Mutating a minibinder against a CBS domain-containing protein

The target is a CBS domain-containing protein from Armatimonadota, possibly just one domain of it.

Target sequence: MSTLADATLRSVPVIDPQTSLDEAIALLEADPLQTVVLVGDEMYMGILNAAMLESSLIPAGADRATLQVGPYVRPTRPLSPETTTQEALAALERKGAPALPVVAGNVYKGVITRAELG

Starting binder sequence: LPYLPTAEGIIAEVERLLAETAAADPRDGARLDRLFEQIMTLLIDDRSRFGRIPEVRRYADAAMALVN

A model of the two together, with the target as the first chain:
Amino acid sequence: MSTLADATLRSVPVIDPQTSLDEAIALLEADPLQTVVLVGDEMYMGILNAAMLESSLIPAGADRATLQVGPYVRPTRPLSPETTTQEALAALERKGAPALPVVAGNVYKGVITRAELG
Amino acid sequence: LPYLPTAEGIIAEVERLLAETAAADPRDGARLDRLFEQIMTLLIDDRSRFGRIPEVRRYADAAMALVN
């Protein structure tokens, strides 16, 4: 039985809660997975992807350079190194996400996608 | 409660959610997803906007330990 401890994890841009929304969107749009991870105080705090951004309640007409990303990040429950391949595939499907974070303790390790799960 | 105007009120809600998480069936992934997101949303919103919760790291660690 394979777990994520044996999987190759991918990198996406990592931001902090004070990152401007403008900068976070630029990083997200440039990333092949269209995903960024929020890390604050050396701990995983959540993710933001294109679908989450589309559903966000960003004030119309707001100057996005003046907004901080933190309130717009979704603190998605992460996967762990003990998560099985089958569990990870099920979580990706259930959450409709292209990538999910893998966290050991409170330390962000990377993201997993279907491509890394054979 | 959709409206939590004070640090004391936010902390009480976080602690209530942590207790609910501790009581949840660990195999109920959807419920654990929802509870973790509720706790972390309160912590992240406060940290980003107000900074009223002094022990954000401790509460985040507790939530992670219960769900991961």

Every structure and binding effect here is a computed prediction, and none has been measured.

Design 1. Were the binder to take on F to Y at position 36 and M to I at position 40, both in helix 2, the predicted result would be a loss of binding. F36 lies against the target's P75, T76, R77 and P78. Y36 lets go of P75, as does the binder's I44, although I40 keeps that contact. The added hydroxyl or the branched isoleucine may fit poorly here. The starting binder remains the incumbent, the best design so far.

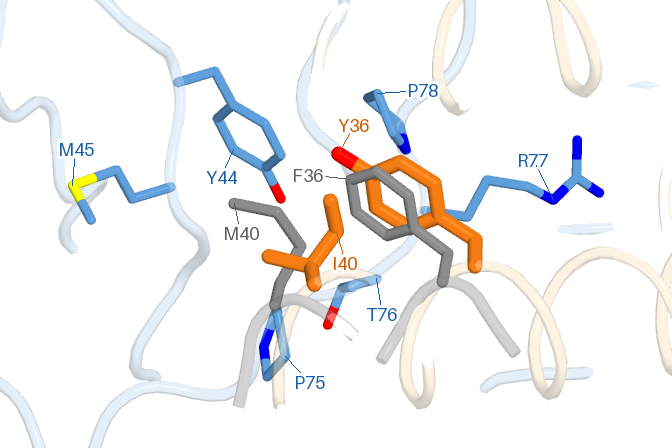
F to Y at 36 and M to I at 40 near target P75 to P78, with old side chains gray, new ones orange and target residues blue. These views use one predicted model apiece and draw its polar contacts as dashes; the description keeps to bonds found in a majority of the models.

Design 2. Applied to the incumbent, F to Q at position 36 and R to M at position 49 are predicted to strongly disfavor binding. The model cannot place this variant reliably. Since R49 has no consistent target contact, the likelier cause is trading F36's broad ring for a polar amide. Neither mutation is kept.

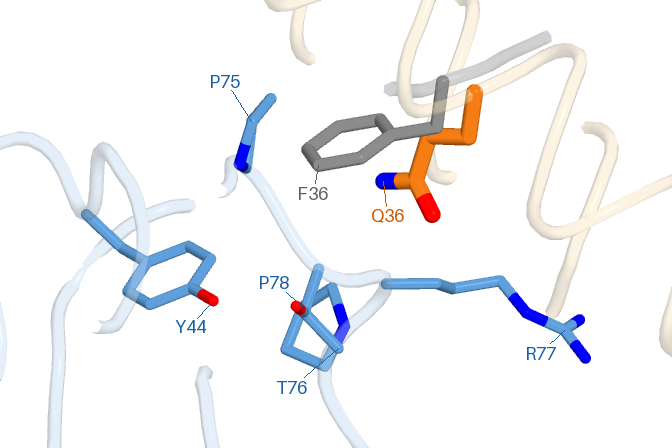
F to Q at 36, with target Y44 and P75 to P78.

Design 3. With A to E at position 30 and M to F at position 64, the variant's predicted engagement with the target intensifies. In helix 3, M64 touches the target's P78 and V103, while F64 also reaches M43, Y44, G105 and N106. The binder's R57 leaves target M43, and position 30 only grazes target R94 either way. The ring's wider coverage plausibly explains the gain, though it is not tested alone. Both mutations enter the incumbent.

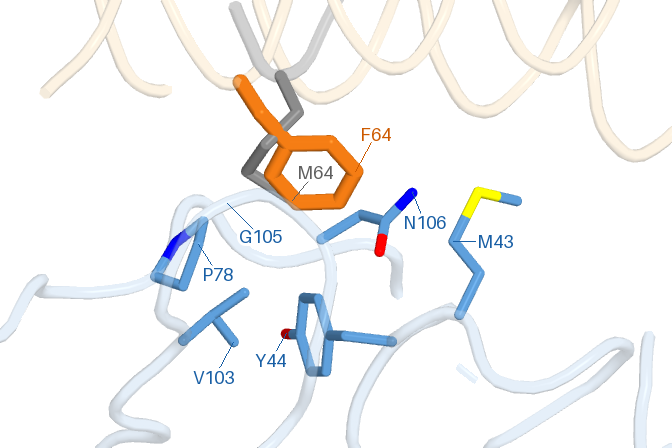
M to F at 64, with target M43, Y44, P78, V103, G105 and N106.

Design 4. What happens to predicted binding with F to L at position 36, R to G at 47 and F to I at 64 is that it drops sharply. On the target, L36 retains only R77, and I64 only P78 and N106. G47 gives up a salt bridge to target D41, and the binder's G29 loses its backbone hydrogen bond to R77. Leucine and isoleucine are hydrophobic but seem too small to replace the rings. The incumbent stands.

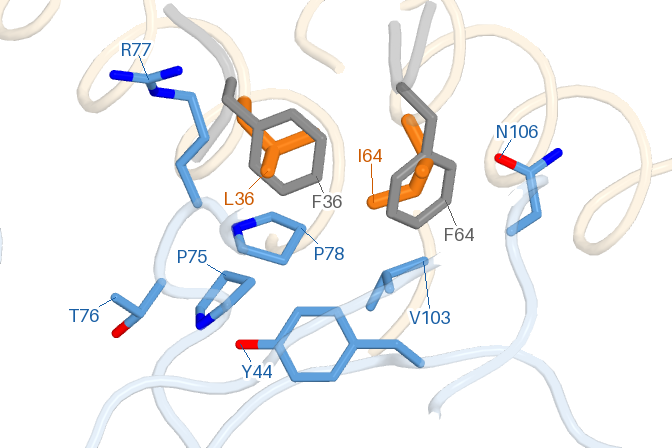
F to I at 64 and F to L at 36, with target P75 to P78, V103 and N106.

Design 5. Were the binder to take on V to Y at position 56, the predicted result would be improved binding. V56, in helix 3, has no lasting hold on the target. Tyrosine is long enough to pack against the target's M43 and hydrogen-bond to D41, which apparently outweighs losing the backbone hydrogen bond from binder V67 to target R77. As the only mutation, it earns the credit and is carried forward.

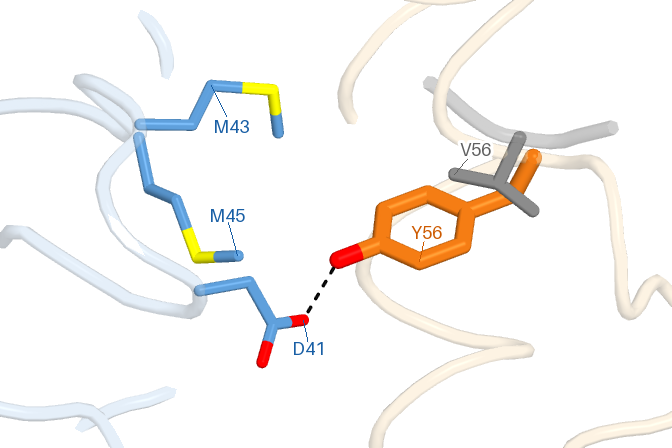
V to Y at 56, with target D41, M43 and M45.

Design 6. Applied to the incumbent, D to E at position 33, I to P at 44 and D to A at 61 heavily disfavor predicted binding, and no trustworthy complex emerges. In the incumbent, D33 forms salt bridges with the target's R77, R94 and K95, I44 rests on M45, and D61 hydrogen-bonds to N106. Glutamate keeps the charge but alters its reach, proline can break a helix, and alanine's side chain cannot hydrogen-bond. Any of these could be responsible, and none is kept.

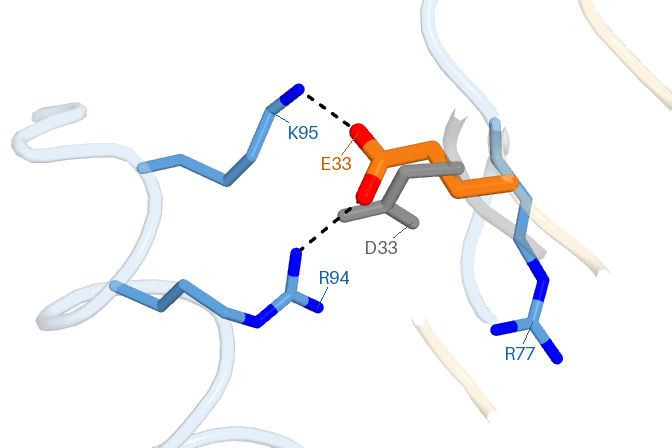
D to E at 33, with target R77, R94 and K95.

Design 7. With E to G at position 37, I to V at 44 and A to I at 60, the variant's predicted engagement fades markedly. E37's salt bridge to the target's R74 disappears, leaving G37 just brushing P75. V44 and I60 still meet target M45 and M43 respectively, but the binder's F64 slips off M43. The missing charge, glycine's flexibility in a helix or crowding by I60 could each contribute. The incumbent stays.

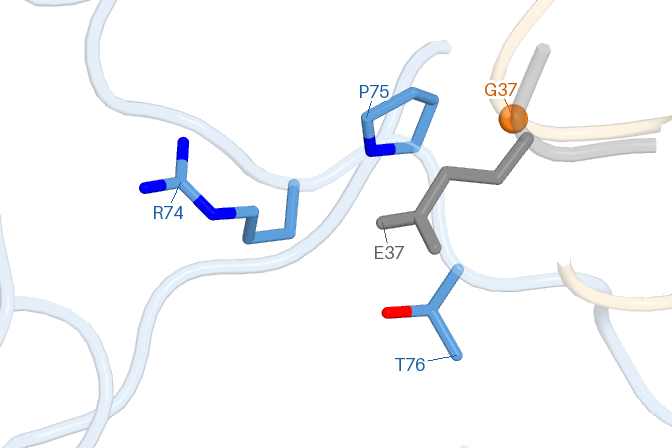
E to G at 37, with target R74, P75 and T76.

Design 8. With E to D at position 30, M to F at 40 and Y to V at 56, predicted binding goes down. D30 gains a salt bridge to the target's R94, and F40 keeps the contact with P75, which the binder's I44 now shares. V56, however, surrenders target D41 and M43. Design 5 suggests that this reversal is costly, and the new contacts do not rescue the variant, which is set aside.

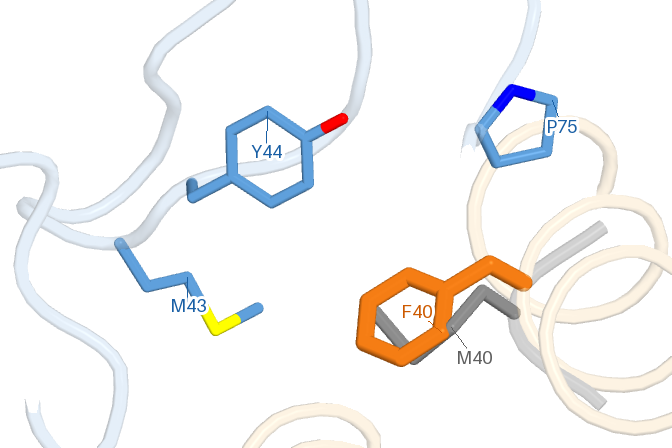
M to F at 40, with target M43, Y44 and P75.

Design 9. Were the binder to take on F to D at position 36 and E to D at 37, the expected result would be a large loss of binding. The variant's placement is uncertain. Aspartate at 36 would put a charge where a ring covers the target's proline-containing loop, and the shorter acid at 37 may fall short of target R74. Both are discarded.

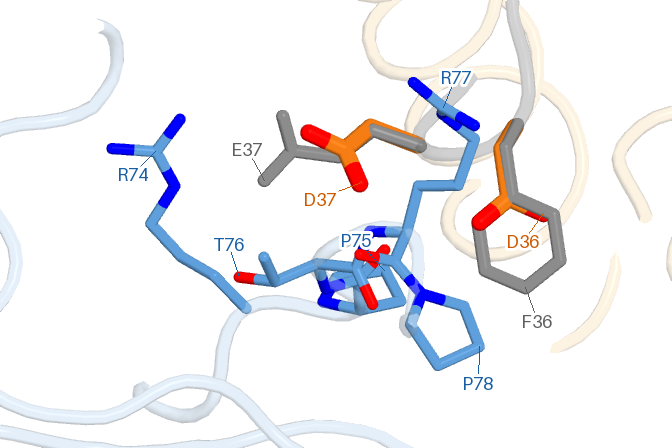
F to D at 36 and E to D at 37, laid onto the earlier design's pose, with target R74 to P78.

Design 10. Applied to the incumbent, F to L at position 36 and F to M at 64 are predicted to strongly disfavor binding. L36 again holds only the target's R77, and M64 only P78 and N106, while the binder's Y56 adds packing against D41. This echoes design 4 with R47 intact, so replacing the two rings is enough for a large predicted loss. The incumbent keeps both.

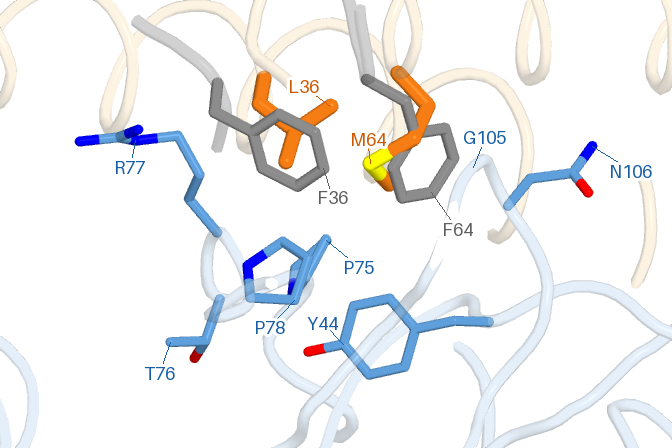
F to M at 64 and F to L at 36, with target P75 to P78, G105 and N106.

Design 11. With F to N at position 36 and R to Y at 57, the variant's predicted engagement fades steeply, and the model finds no dependable arrangement. Small, polar asparagine seems a poor substitute for the ring on the target's P75 to P78. Removing R57, which hydrogen-bonds to the backbone of target D41, may also matter. Neither mutation is adopted.

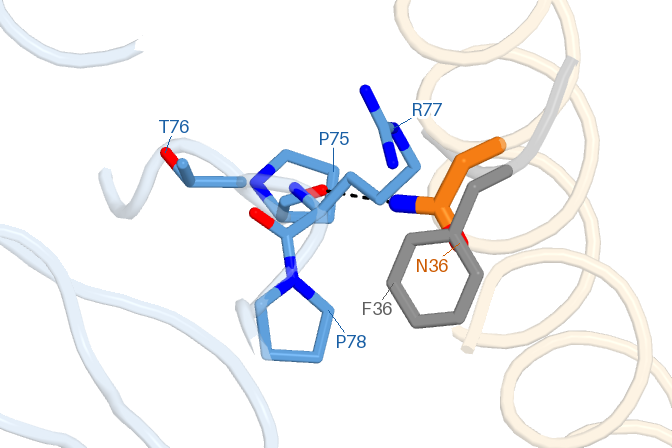
F to N at 36, with target P75 to P78.

Design 12. What happens to predicted binding with L to W at position 32, D to Y at 61 and V to D at 67 is that it falls a long way. L32 and V67 both lean on the target's R77, but W32 hardly meets it and D67 loses touch, despite its complementary charge. Y61 trades a hydrogen bond to target N106 for packing on M43 and N106. Meanwhile, binder Y56 loses its hydrogen bond to D41 and F64 leaves V103, suggesting that the added bulk unsettles existing contacts. The incumbent is unchanged.

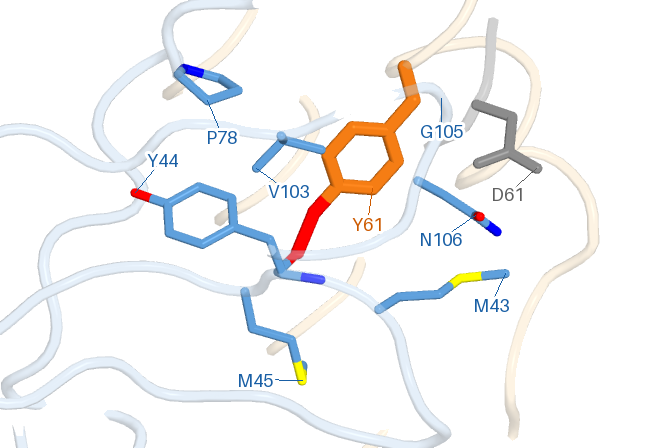
D to Y at 61, with the old binder laid onto the new pose, near target M43 to M45, P78, V103 and N106.

Design 13. Were the binder to take on L to H at position 32, F to W at 36 and E to L at 37, the predicted result would be much weaker binding. H32 stays on the target's R77, and W36 packs on R77 and P78 while hydrogen-bonding to the backbone of P75 and T76. L37 meets P75 but cannot form the salt bridge to R74, and binder D33 stops packing on R77. The lost charge pair or the larger ring may outweigh the new hydrogen bonds. All are dropped.

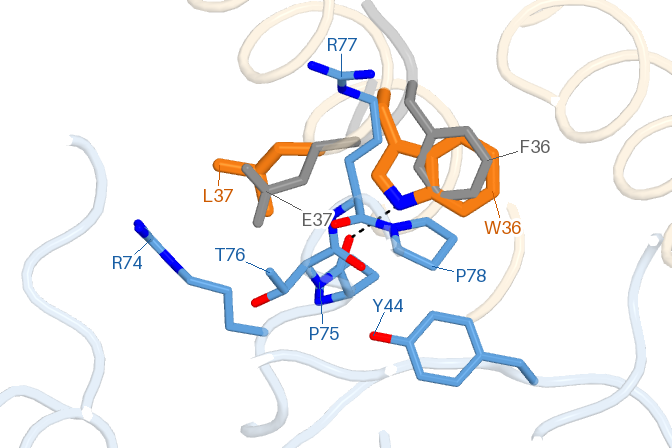
F to W at 36 and E to L at 37, with target Y44 and R74 to P78.

Design 14. Applied to the incumbent, E to R at position 30, F to K at 36 and F to L at 64 greatly disfavor predicted binding. With no credible complex, the new contacts are unknown. Both phenylalanines are gone, and the added positive charges would sit near the target's R77 and R94, where repulsion is plausible. The incumbent holds.

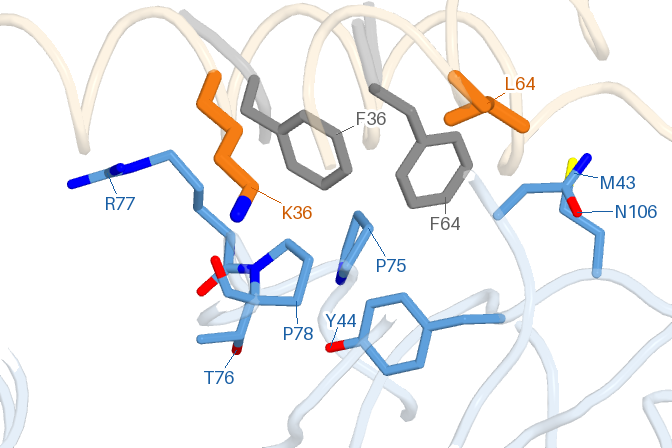
F to L at 64 and F to K at 36, laid onto the earlier design's pose, with target M43, Y44, P75 to P78 and N106.

Design 15. With E to Q at position 37, D to I at 61 and F to V at 64, the variant's predicted engagement fades substantially. Q37 and I61 still touch the target's R74 and N106, but without the respective salt bridge and hydrogen bond. V64 only skims P78, V103 and N106. Binder F36 gains target Y44 and V67 regains its bond to R77, apparently too little to compensate. Nothing is carried forward.

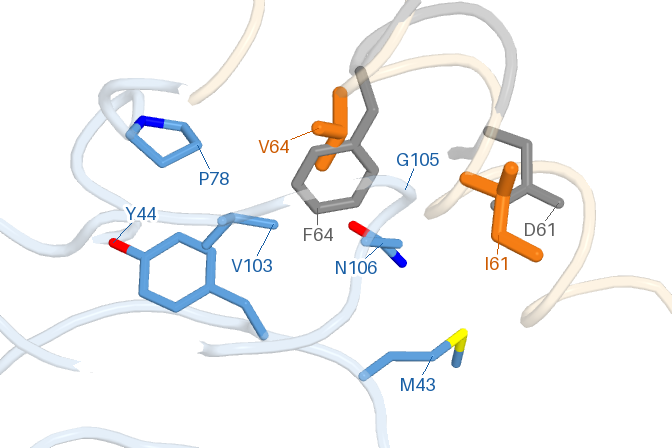
F to V at 64 and D to I at 61, with target M43, Y44, P78, V103, G105 and N106.

Design 16. With Y to V at position 56 and F to M at 64, predicted binding goes down sharply. V56 loses the target's D41 and scarcely reaches M43, while M64 keeps P78, V103 and N106 but abandons M43, Y44 and G105. E30 is still present, which supports the view that these two rings carry most of the earlier gains. The incumbent retains them.

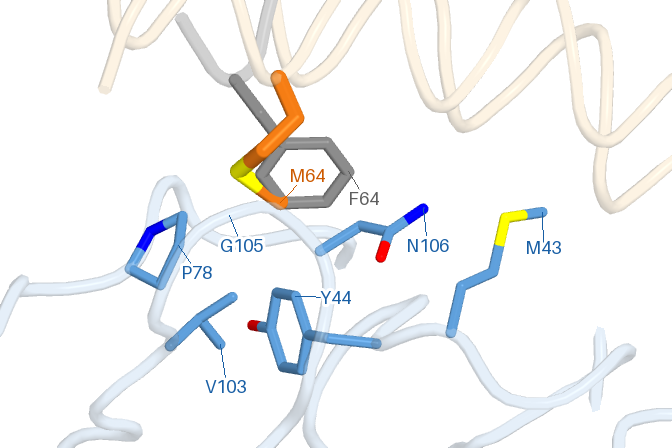
F to M at 64, with target M43, Y44, P78, V103, G105 and N106.

Design 17. Were the binder to take on G to S at position 29, R to N at 47 and R to T at 57, the predicted result would be stronger binding. S29 preserves the backbone hydrogen bond to the target's R77. N47 gives up the salt bridge to D41, and T57 exchanges a hydrogen bond to D41's backbone for packing on M43. The contacts do not clearly explain the gain, though shedding two arginines might suit a partly positive target surface. All three mutations join the incumbent.

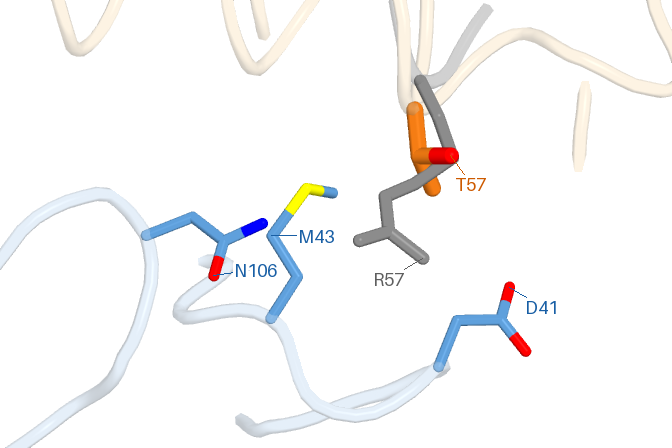
R to T at 57, with target D41, M43 and N106.

Design 18. Applied to the incumbent, T to Y at position 57 and A to M at 60 are predicted to disfavor binding. Both new residues pack on the target's M43, and Y57 hydrogen-bonds to D41. However, the binder's Y56 loses its own hold on D41, M43 and M45. The larger neighbors appear to displace a useful contact, and neither is kept.

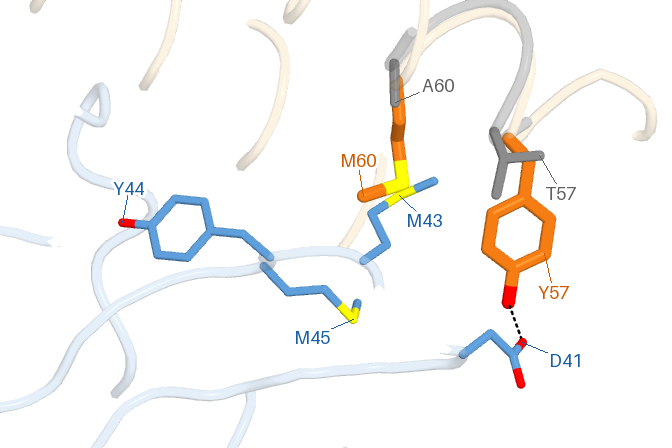
T to Y at 57 and A to M at 60, with target D41 and M43 to M45.

Design 17 is the best overall, with a confidently modelled interface and far better predicted binding than the start. It carries the new residues S29, E30, N47, Y56, T57 and F64.

Final binder sequence: LPYLPTAEGIIAEVERLLAETAAADPRDSERLDRLFEQIMTLLIDDNSRFGRIPEYTRYADAAFALVN

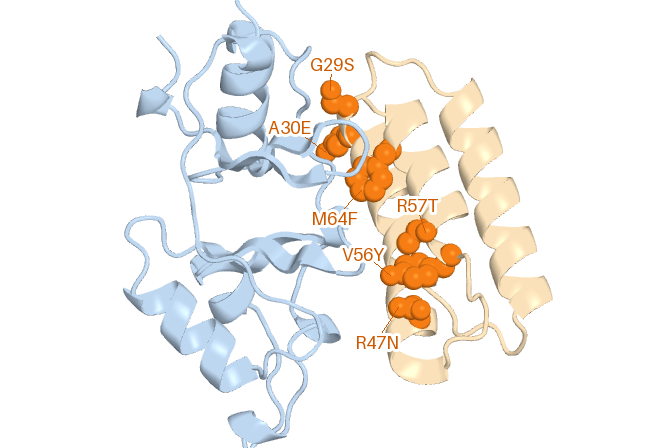
The whole final complex, with the target pale blue, the binder pale orange and side chains that differ from the start as orange spheres.

The predictions favor a binder built around three aromatic residues: F36 on the target's P75 to P78 loop, F64 across the patch around M43, P78 and V103, and Y56 reaching D41, M43 and M45. Only Y56 is tested alone, but every design that replaces F36 or F64 fares worse, even with another ring at 36.

Around these, the predictions favor keeping acidic side chains: D33 for the target's R77, R94 and K95, E37 for R74, and D61 for N106. Hydrophobic L32 and V67 flank target R77, while M40 and I44 cover P75 and M45. Small residues at 57 and 60 seem to leave room for Y56, and the arginines at 47 and 57 appear dispensable. These preferences are inferred from combined mutations. They argue against polar or charged residues at 36, smaller side chains at 64, removing the acid at 37, proline or glycine in the middle of helix 2, and extra bulk that wins a contact by displacing a neighbor.